Student: The target is methylated-DNA--protein-cysteine methyltransferase, possibly just one domain of it.
Target sequence: MAKVNEIVYGIHNTELGSIIIATTAKGLCWLGFMVTKENGAYKGDGYSRMMQFYPEATVEAETKCACTLPTAHATADCGSCFASEAQTPTAKLLALPLDLRGTAFQMQVWDALLDIPWGATRCYGDIANQIGRPKASRAVGTAVGQNPVSILVPCHRVLQKSGQLGNYGWGLTLKESLLRQEGVLV
Starting binder, 66 residues: SDFEKFLKLLLDIFESLKELMKKRSPKIRNSYLRSFLFIFIKIAKSAGESDETKKLIKKAEEIANQ

Tutor: The structures here are computed, not measured, and so is every effect on binding, which is judged from how a structure prediction model scores the interface.

Student: The first variant makes two swaps in helix 2, arginine 34 to tyrosine and phenylalanine 38 to proline. How does it compare with the starting design as template?

Tutor: It is predicted to bind more weakly, so the template stays. In the template, Arg34 lies against the target's Trp118, while Phe38 fills a greasy patch formed by the target's Leu16, Trp118, Ile151, Leu178 and Gln181. Neither new side chain is placed with confidence. Proline tends to disrupt helices, which may contribute, but the two swaps can't be separated.

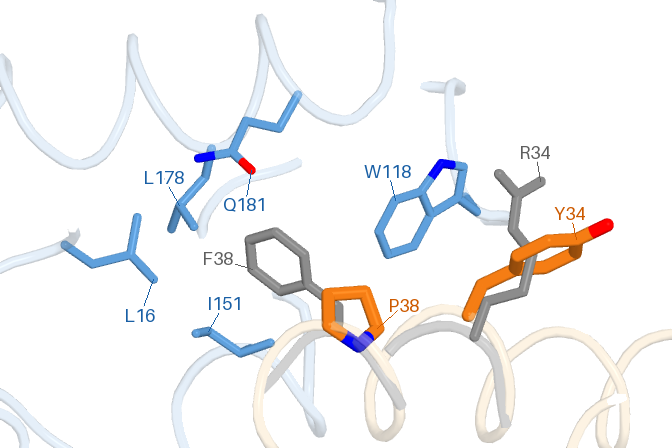
Phenylalanine 38 to proline and arginine 34 to tyrosine, with the old side chains in gray, the new ones in orange and the target's Leu16, Trp118, Ile151, Leu178 and Gln181 in blue. These views use one predicted model apiece and draw its polar contacts as dashes; the text follows the consensus of the predictions, so the two can differ.

Student: Next is a single swap in helix 1, leucine 17 to tyrosine. Leu17 touches the target's Leu96 and Pro97. What does tyrosine do?

Tutor: This variant is predicted to bind much more tightly, and it becomes the new template. Tyr17 keeps Leu96 and Pro97, adds the target's Ala74 and Ala95, and its side chain hydrogen-bonds to the backbone of the target's Lys26. The likely reason is that tyrosine is both aromatic and polar, so it can pack and hydrogen-bond at once.

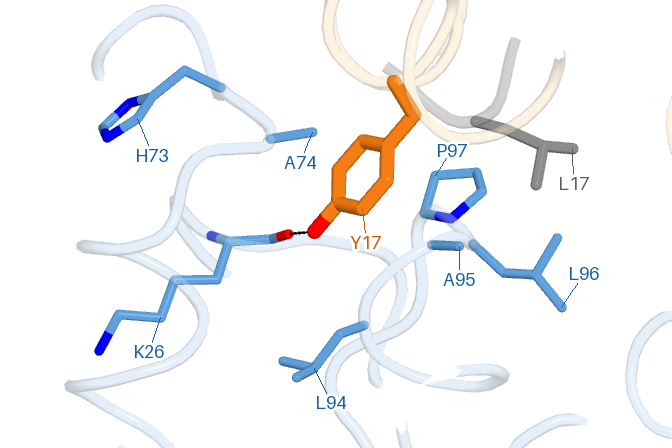
Leucine 17 to tyrosine, with the target's Lys26, His73, Ala74, Leu94, Ala95, Leu96 and Pro97.

Student: With Tyr17 in place, two swaps in helix 2 come together: lysine 27 to threonine and isoleucine 43 to valine.

Tutor: Together they are predicted to impair binding severely, and the template is unchanged. Thr27 still touches the target's Pro117, as Lys27 does. Val43 keeps the target's His12 but loses Ile21, perhaps because valine is smaller. Elsewhere, Leu10 also lets go of Ile21. The variant doesn't show which swap costs more.

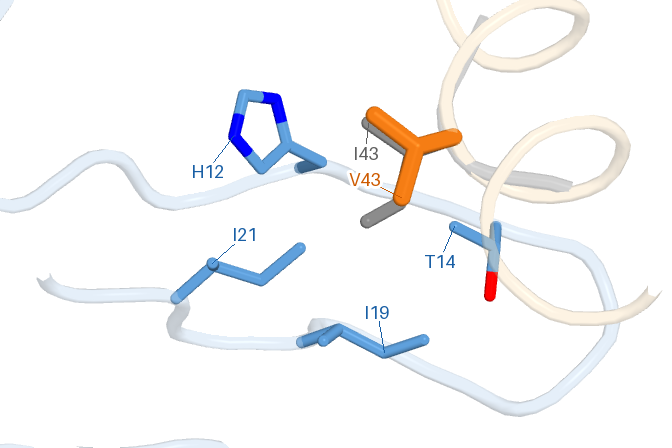
Isoleucine 43 to valine, with the target's His12, Thr14, Ile19 and Ile21.

Student: What about serine 31 to tyrosine, alone? Ser31 sits in helix 2, and its side chain hydrogen-bonds to the backbone of the target's Trp118.

Tutor: The swap is predicted to destabilize the complex by a wide margin, so Ser31 stays. The model finds no reliable position for Tyr31, and the serine's hydrogen bond is gone. Tyrosine is far bulkier, so a plausible reading is that this spot has room only for a small polar side chain.

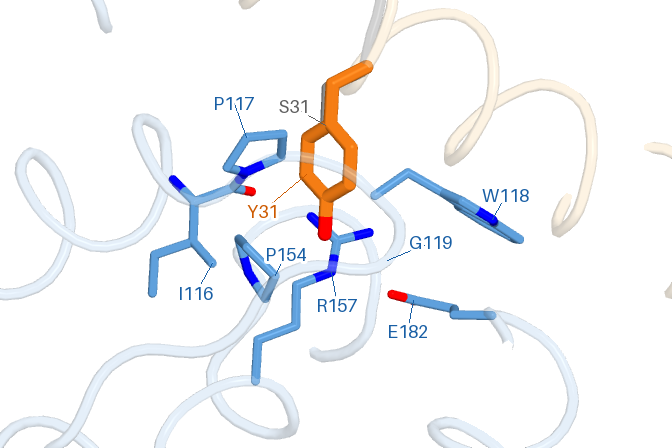
Serine 31 to tyrosine, with the target's Ile116, Pro117, Trp118, Gly119, Pro154, Arg157 and Glu182.

Student: Now one swap in each helix: phenylalanine 6 to methionine and tyrosine 32 to tryptophan.

Tutor: The pair is predicted to bind more weakly than the template, which is kept. Phe6 packs against the target's Val8, Tyr9, Ile21 and Glu62; Met6 holds none of them steadily. Tyr32 rests on the target's Leu96, Pro97, Leu98 and Leu152, whereas Trp32 is left with a hydrogen bond to the backbone of Leu152. The binder also shifts, so the blame can't be divided from this variant alone.

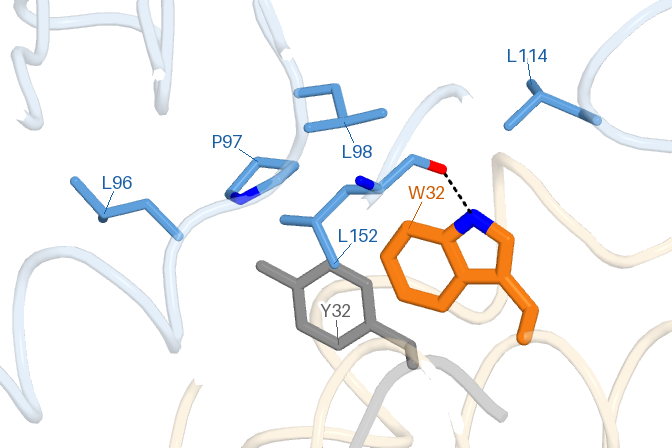
Tyrosine 32 to tryptophan, with the target's Leu96, Pro97, Leu98, Leu114 and Leu152.

Student: Serine 16 to lysine is next, in helix 1. Ser16 hydrogen-bonds to the backbone of the target's Ala72, touches His73, and shares a backbone-to-backbone hydrogen bond with Ala74.

Tutor: It is predicted to impair binding, and the template stands. Lys16 has no lasting contact with the target, and all three of those interactions disappear. Lysine is long and charged, which probably suits this close-fitting spot poorly.

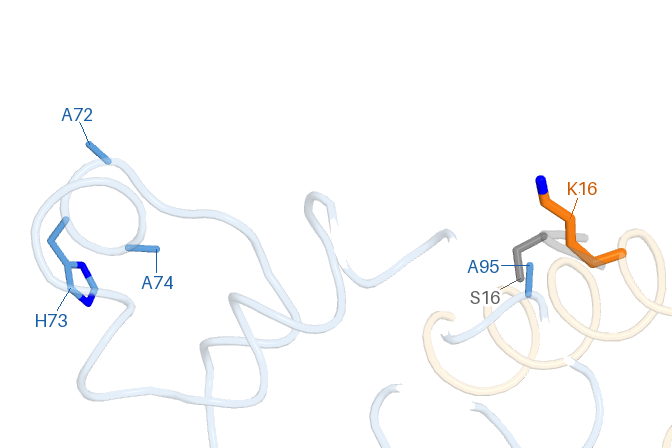
Serine 16 to lysine, with the target's Ala72, His73, Ala74 and Ala95.

Student: Then phenylalanine 14 to tryptophan in helix 1, with arginine 24 to serine in the loop between the helices?

Tutor: This variant is predicted to bind much more weakly, so neither swap is carried forward. Phe14 packs on the target's Leu28 and Pro97, and Arg24 on Lys92 and Ala95. Both replacements lose their hold. Ser31 and Lys42 pick up new hydrogen bonds, to the target's Arg157 and Gln181, but these don't make up for it. Tryptophan may be too large here, though the paired swap leaves that open.

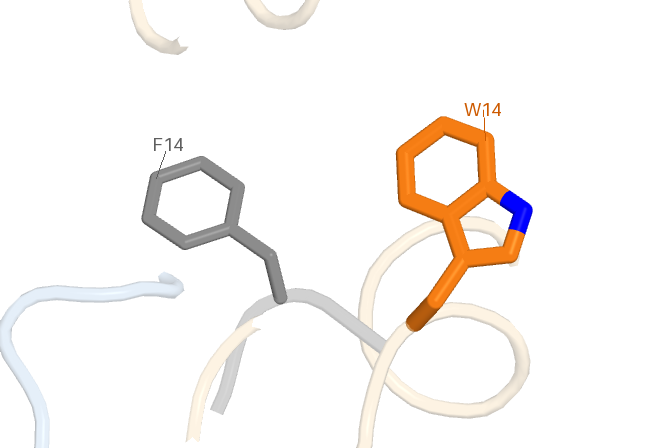
Phenylalanine 14 to tryptophan, with no target residue close enough to be drawn.

Student: Two swaps in helix 2 follow: tyrosine 32 to valine and arginine 34 to tyrosine.

Tutor: They are predicted to destabilize the complex strongly, and the template remains. Tyr34 still lies on the target's Trp118, as Arg34 does. Val32, however, gives up Leu96, Pro97, Leu98 and Leu152 and only grazes Leu114, plausibly because it is small and has no ring. The binder shifts as well, and a new salt bridge from Arg24 to the target's Asp115 doesn't rescue it.

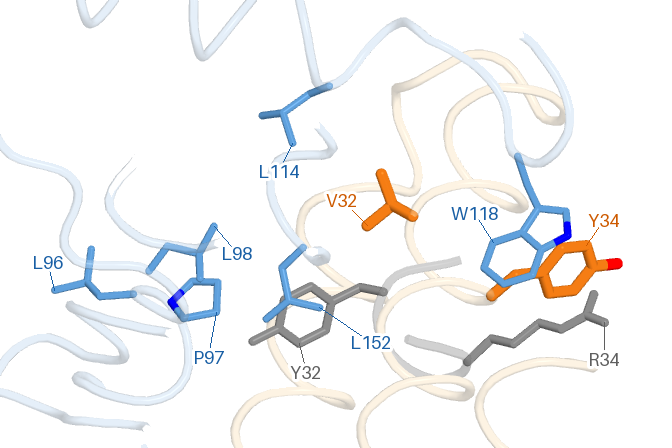
Tyrosine 32 to valine and arginine 34 to tyrosine, with the target's Leu96, Pro97, Leu98, Leu114, Trp118 and Leu152.

Student: Now aspartate 2 to serine, near the start of helix 1, with isoleucine 39 to valine in helix 2. Asp2 touches the target's Thr63, and Ile39 touches Ile19, Leu31 and Ile151.

Tutor: The pair is predicted to improve binding, and both swaps enter the template. Ser2 keeps Thr63 and gains a hydrogen bond to the target's Glu62. Removing a negative charge close to that glutamate probably helps. Val39 keeps Leu31 and Ile151 but drops Ile19. Neither swap can claim the gain by itself.

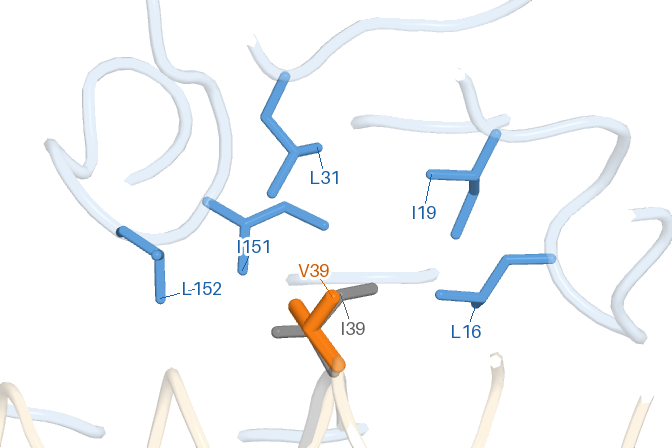
Isoleucine 39 to valine, with the target's Leu16, Ile19, Leu31, Ile151 and Leu152.

Student: On this updated template, leucine 9 to arginine in helix 1 joins lysine 42 to isoleucine in helix 2.

Tutor: It is predicted to bind much more weakly, so the template holds. Arg9 forms a salt bridge with the target's Glu62 but leaves Thr23 and Leu69, where Leu9 packs. Ile42 still packs on Thr14, Glu15 and Leu16 and adds Ile19, yet an uncharged side chain can't keep the lysine's salt bridge with Glu15. Ser2 also loses its contacts with Glu62 and Thr63. The shares of the two swaps remain unknown.

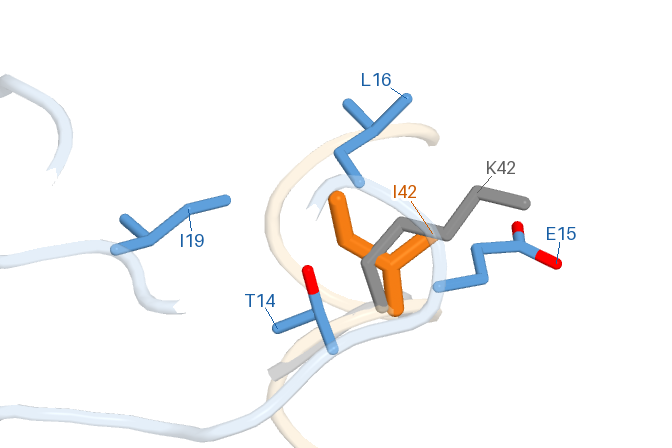
Lysine 42 to isoleucine, with the target's Thr14, Glu15, Leu16 and Ile19.

Student: And lysine 42 to isoleucine again, this time with serine 16 to lysine?

Tutor: This too is predicted to impair binding severely, with no change to the template. Ile42 behaves as before, packing well but without the salt bridge to the target's Glu15. Ser16 only grazes Ala74 in the current template, and Lys16 finds nothing steady. Ser2 again loses Glu62 and Thr63. Losing a charge pair on one side and adding an unpaired charge on the other may both hurt.

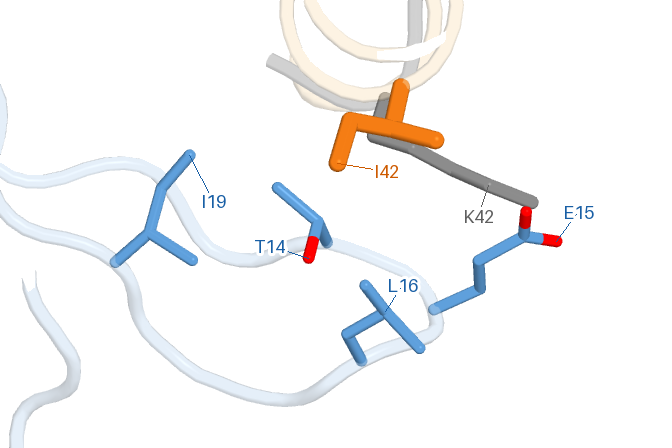
Lysine 42 to isoleucine in this second pairing, with the target's Thr14, Glu15, Leu16 and Ile19.

Student: Lysine 27 to glutamate, in helix 2, reverses a charge and is the only swap. What happens?

Tutor: The complex is predicted to be much less stable, and Lys27 is retained. The contacts explain little: Glu27 touches the target's Pro117 just as Lys27 does, and the only listed loss is the distant hydrogen bond from Ser2 to Glu62. The reversed charge may be to blame, but that is a tentative inference.

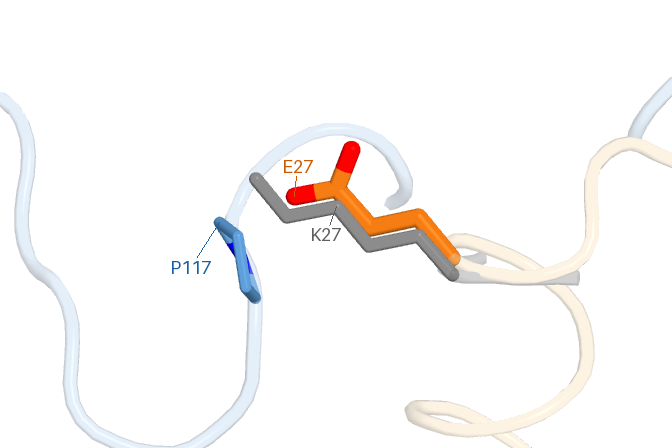
Lysine 27 to glutamate, with the target's Pro117.

Student: Phenylalanine 6 to methionine now appears without a partner. Phe6 packs on the target's Val8, Tyr9, Gly10, Ile21 and Glu62.

Tutor: Alone, it is predicted to bind much more weakly, so Phe6 stays in the template. Met6 keeps none of those contacts steadily, the binder shifts, and Ser2 and Phe3 lose their holds on the target's Glu62, Thr63 and His12. Methionine is greasy too, so what seems to be missed is the aromatic ring.

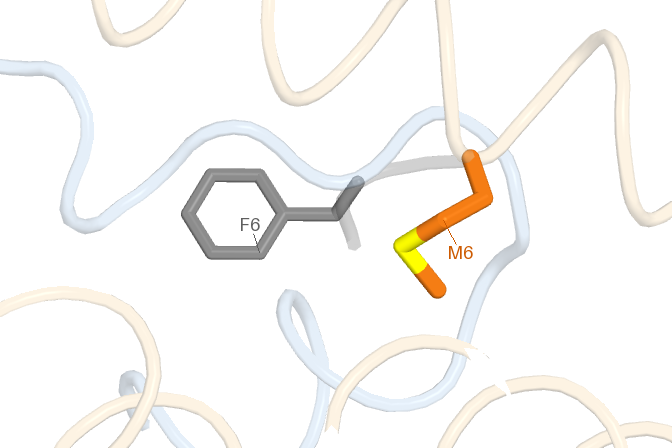
Phenylalanine 6 to methionine, with no target residue close enough to be drawn.

Student: Two swaps in helix 1 next: serine 2 to alanine and phenylalanine 14 to valine.

Tutor: They are predicted to destabilize the complex greatly, and the template is kept. The binder settles in a different pose, where neither residue has a steady contact. Alanine can't make the side-chain hydrogen bond that Ser2 makes to the target's Glu62, and valine is much smaller than the phenylalanine that packs on Leu28 and Pro97. Either could matter.

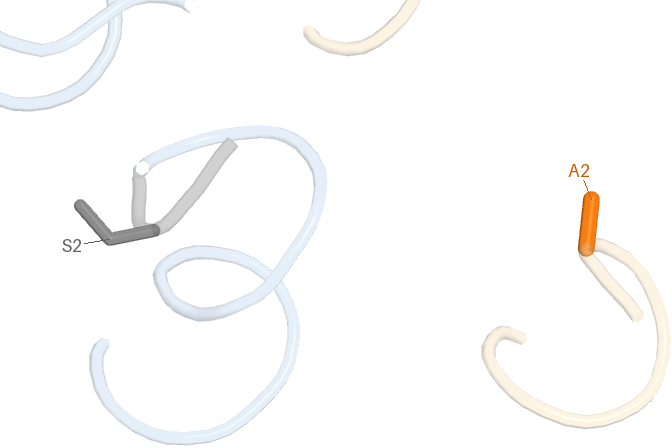
Serine 2 to alanine, with no target residue close enough to be drawn.

Student: Serine 16 to lysine returns as a single swap, now on the template with Ser2 and Val39.

Tutor: It is predicted to impair binding severely, so Ser16 remains. This time Lys16 does find a contact, the target's Pro97, but the binder shifts and Ser2 loses both Glu62 and Thr63. The inference from the earlier variant still fits: a long, charged side chain is hard to accommodate here, even when it touches something.

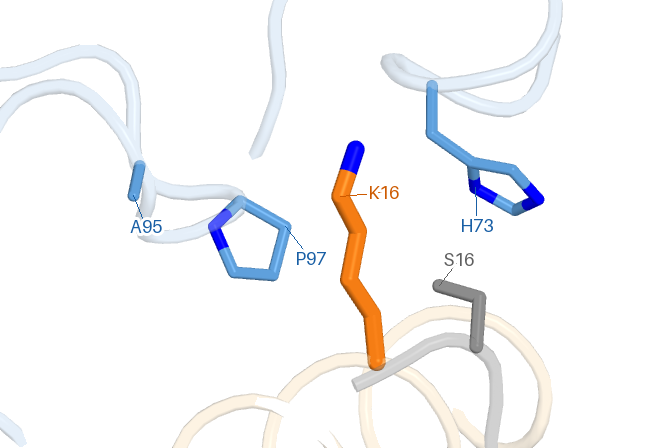
Serine 16 to lysine on the current template, with the target's His73, Ala95 and Pro97.

Student: What about leucine 10 to glycine in helix 1, together with arginine 24 to lysine in the loop?

Tutor: This variant is predicted to bind much more weakly, and the template is unchanged. Leu10 packs on the target's Thr23; Gly10, with no side chain to offer, merely brushes Ala91. Lys24 keeps the positive charge but loses Arg24's contact with Ala95. The binder shifts too, so the two effects stay entangled.

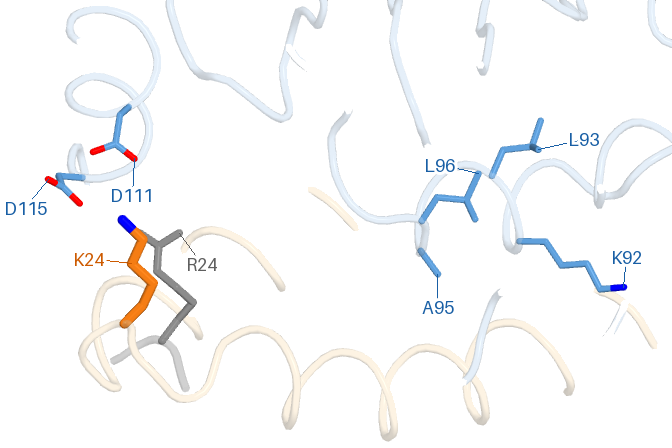
Arginine 24 to lysine, with the target's Lys92, Leu93, Ala95, Leu96, Asp111 and Asp115.

Student: Then leucine 9 to alanine in helix 1 and phenylalanine 38 to glutamine in helix 2?

Tutor: Together they are predicted to impair binding by a large margin, leaving the template as it is. The model can't place either new side chain reliably. Leu9 normally packs on the target's Thr23 and Leu69, and Phe38 on Leu16, Trp118, Leu178 and Gln181. Alanine is smaller and glutamine is polar, so both probably fill greasy space less well.

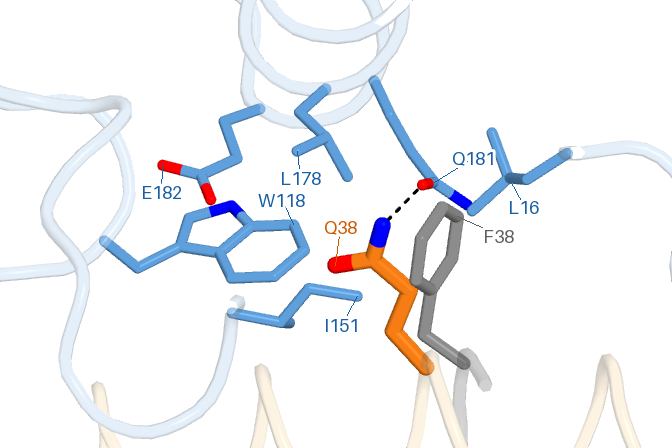
Phenylalanine 38 to glutamine, with the target's Leu16, Trp118, Ile151, Leu178, Gln181 and Glu182.

Student: Leucine 9 to isoleucine, on its own, is a subtle swap: same size, different branching.

Tutor: Even so, it is predicted to bind much more weakly, and Leu9 stays. Ile9 just grazes the target's Thr23 and loses Leu69, and Ser2 drops its hydrogen bond to Glu62. Since the size is the same, the side chain's shape is the likely issue.

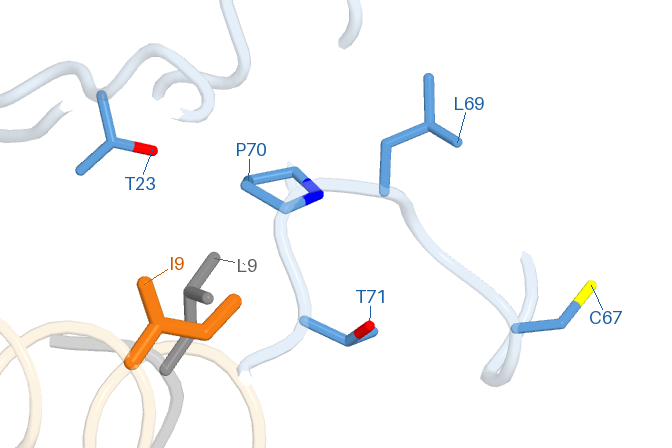
Leucine 9 to isoleucine, with the target's Thr23, Cys67, Leu69, Pro70 and Thr71.

Student: So which design ends up on top?

Tutor: The template carrying Ser2, Tyr17 and Val39, which is predicted to bind much more tightly than the starting design.
Final binder: SSFEKFLKLLLDIFESYKELMKKRSPKIRNSYLRSFLFVFIKIAKSAGESDETKKLIKKAEEIANQ

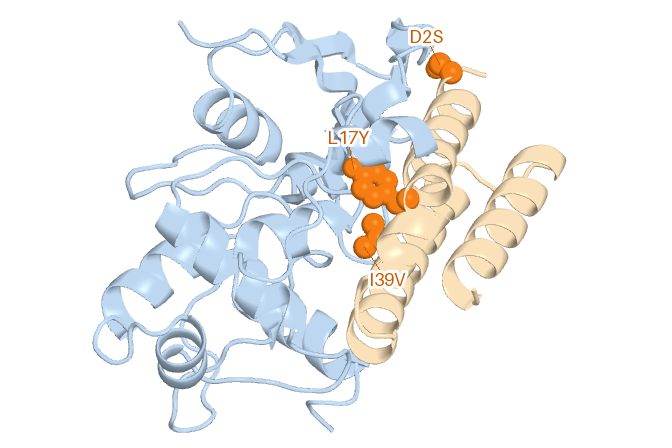
The whole final complex, with the target in pale blue, the binder in pale orange and the side chains that differ from the start as orange spheres.

Student: What does this target want from a binder?

Tutor: The predictions favor a greasy face on helix 1. Phe6 should stay aromatic, since methionine fails there even alone, and Leu9 should stay leucine, since even isoleucine costs a lot. Position 17 favors tyrosine, which packs around the target's Leu96 and Pro97 while hydrogen-bonding to Lys26's backbone. Phe14 and Leu10 also look worth keeping, though their swaps were only tried in pairs.

Small polar residues have their place too. Ser16 shouldn't become lysine, nor Ser31 tyrosine. Ser2 suits the spot beside the target's Glu62, but it arrived with Val39, so its own share is unproven.

On helix 2, the predictions favor keeping Lys27 over glutamate, though the contacts don't say why. Lys42 pairs with the target's Glu15, and both variants that replace it with isoleucine do badly, each with a second swap. Tyr32 and Phe38 cover greasy surface around the target's Leu152 and Trp118, and every variant changing either is predicted to bind more weakly, again always in pairs.

In short, the predictions advise against trimming or reshaping the greasy contacts, crowding the small serines, or discarding the lysine charges. A single new salt bridge or hydrogen bond doesn't make up for lost packing in these variants.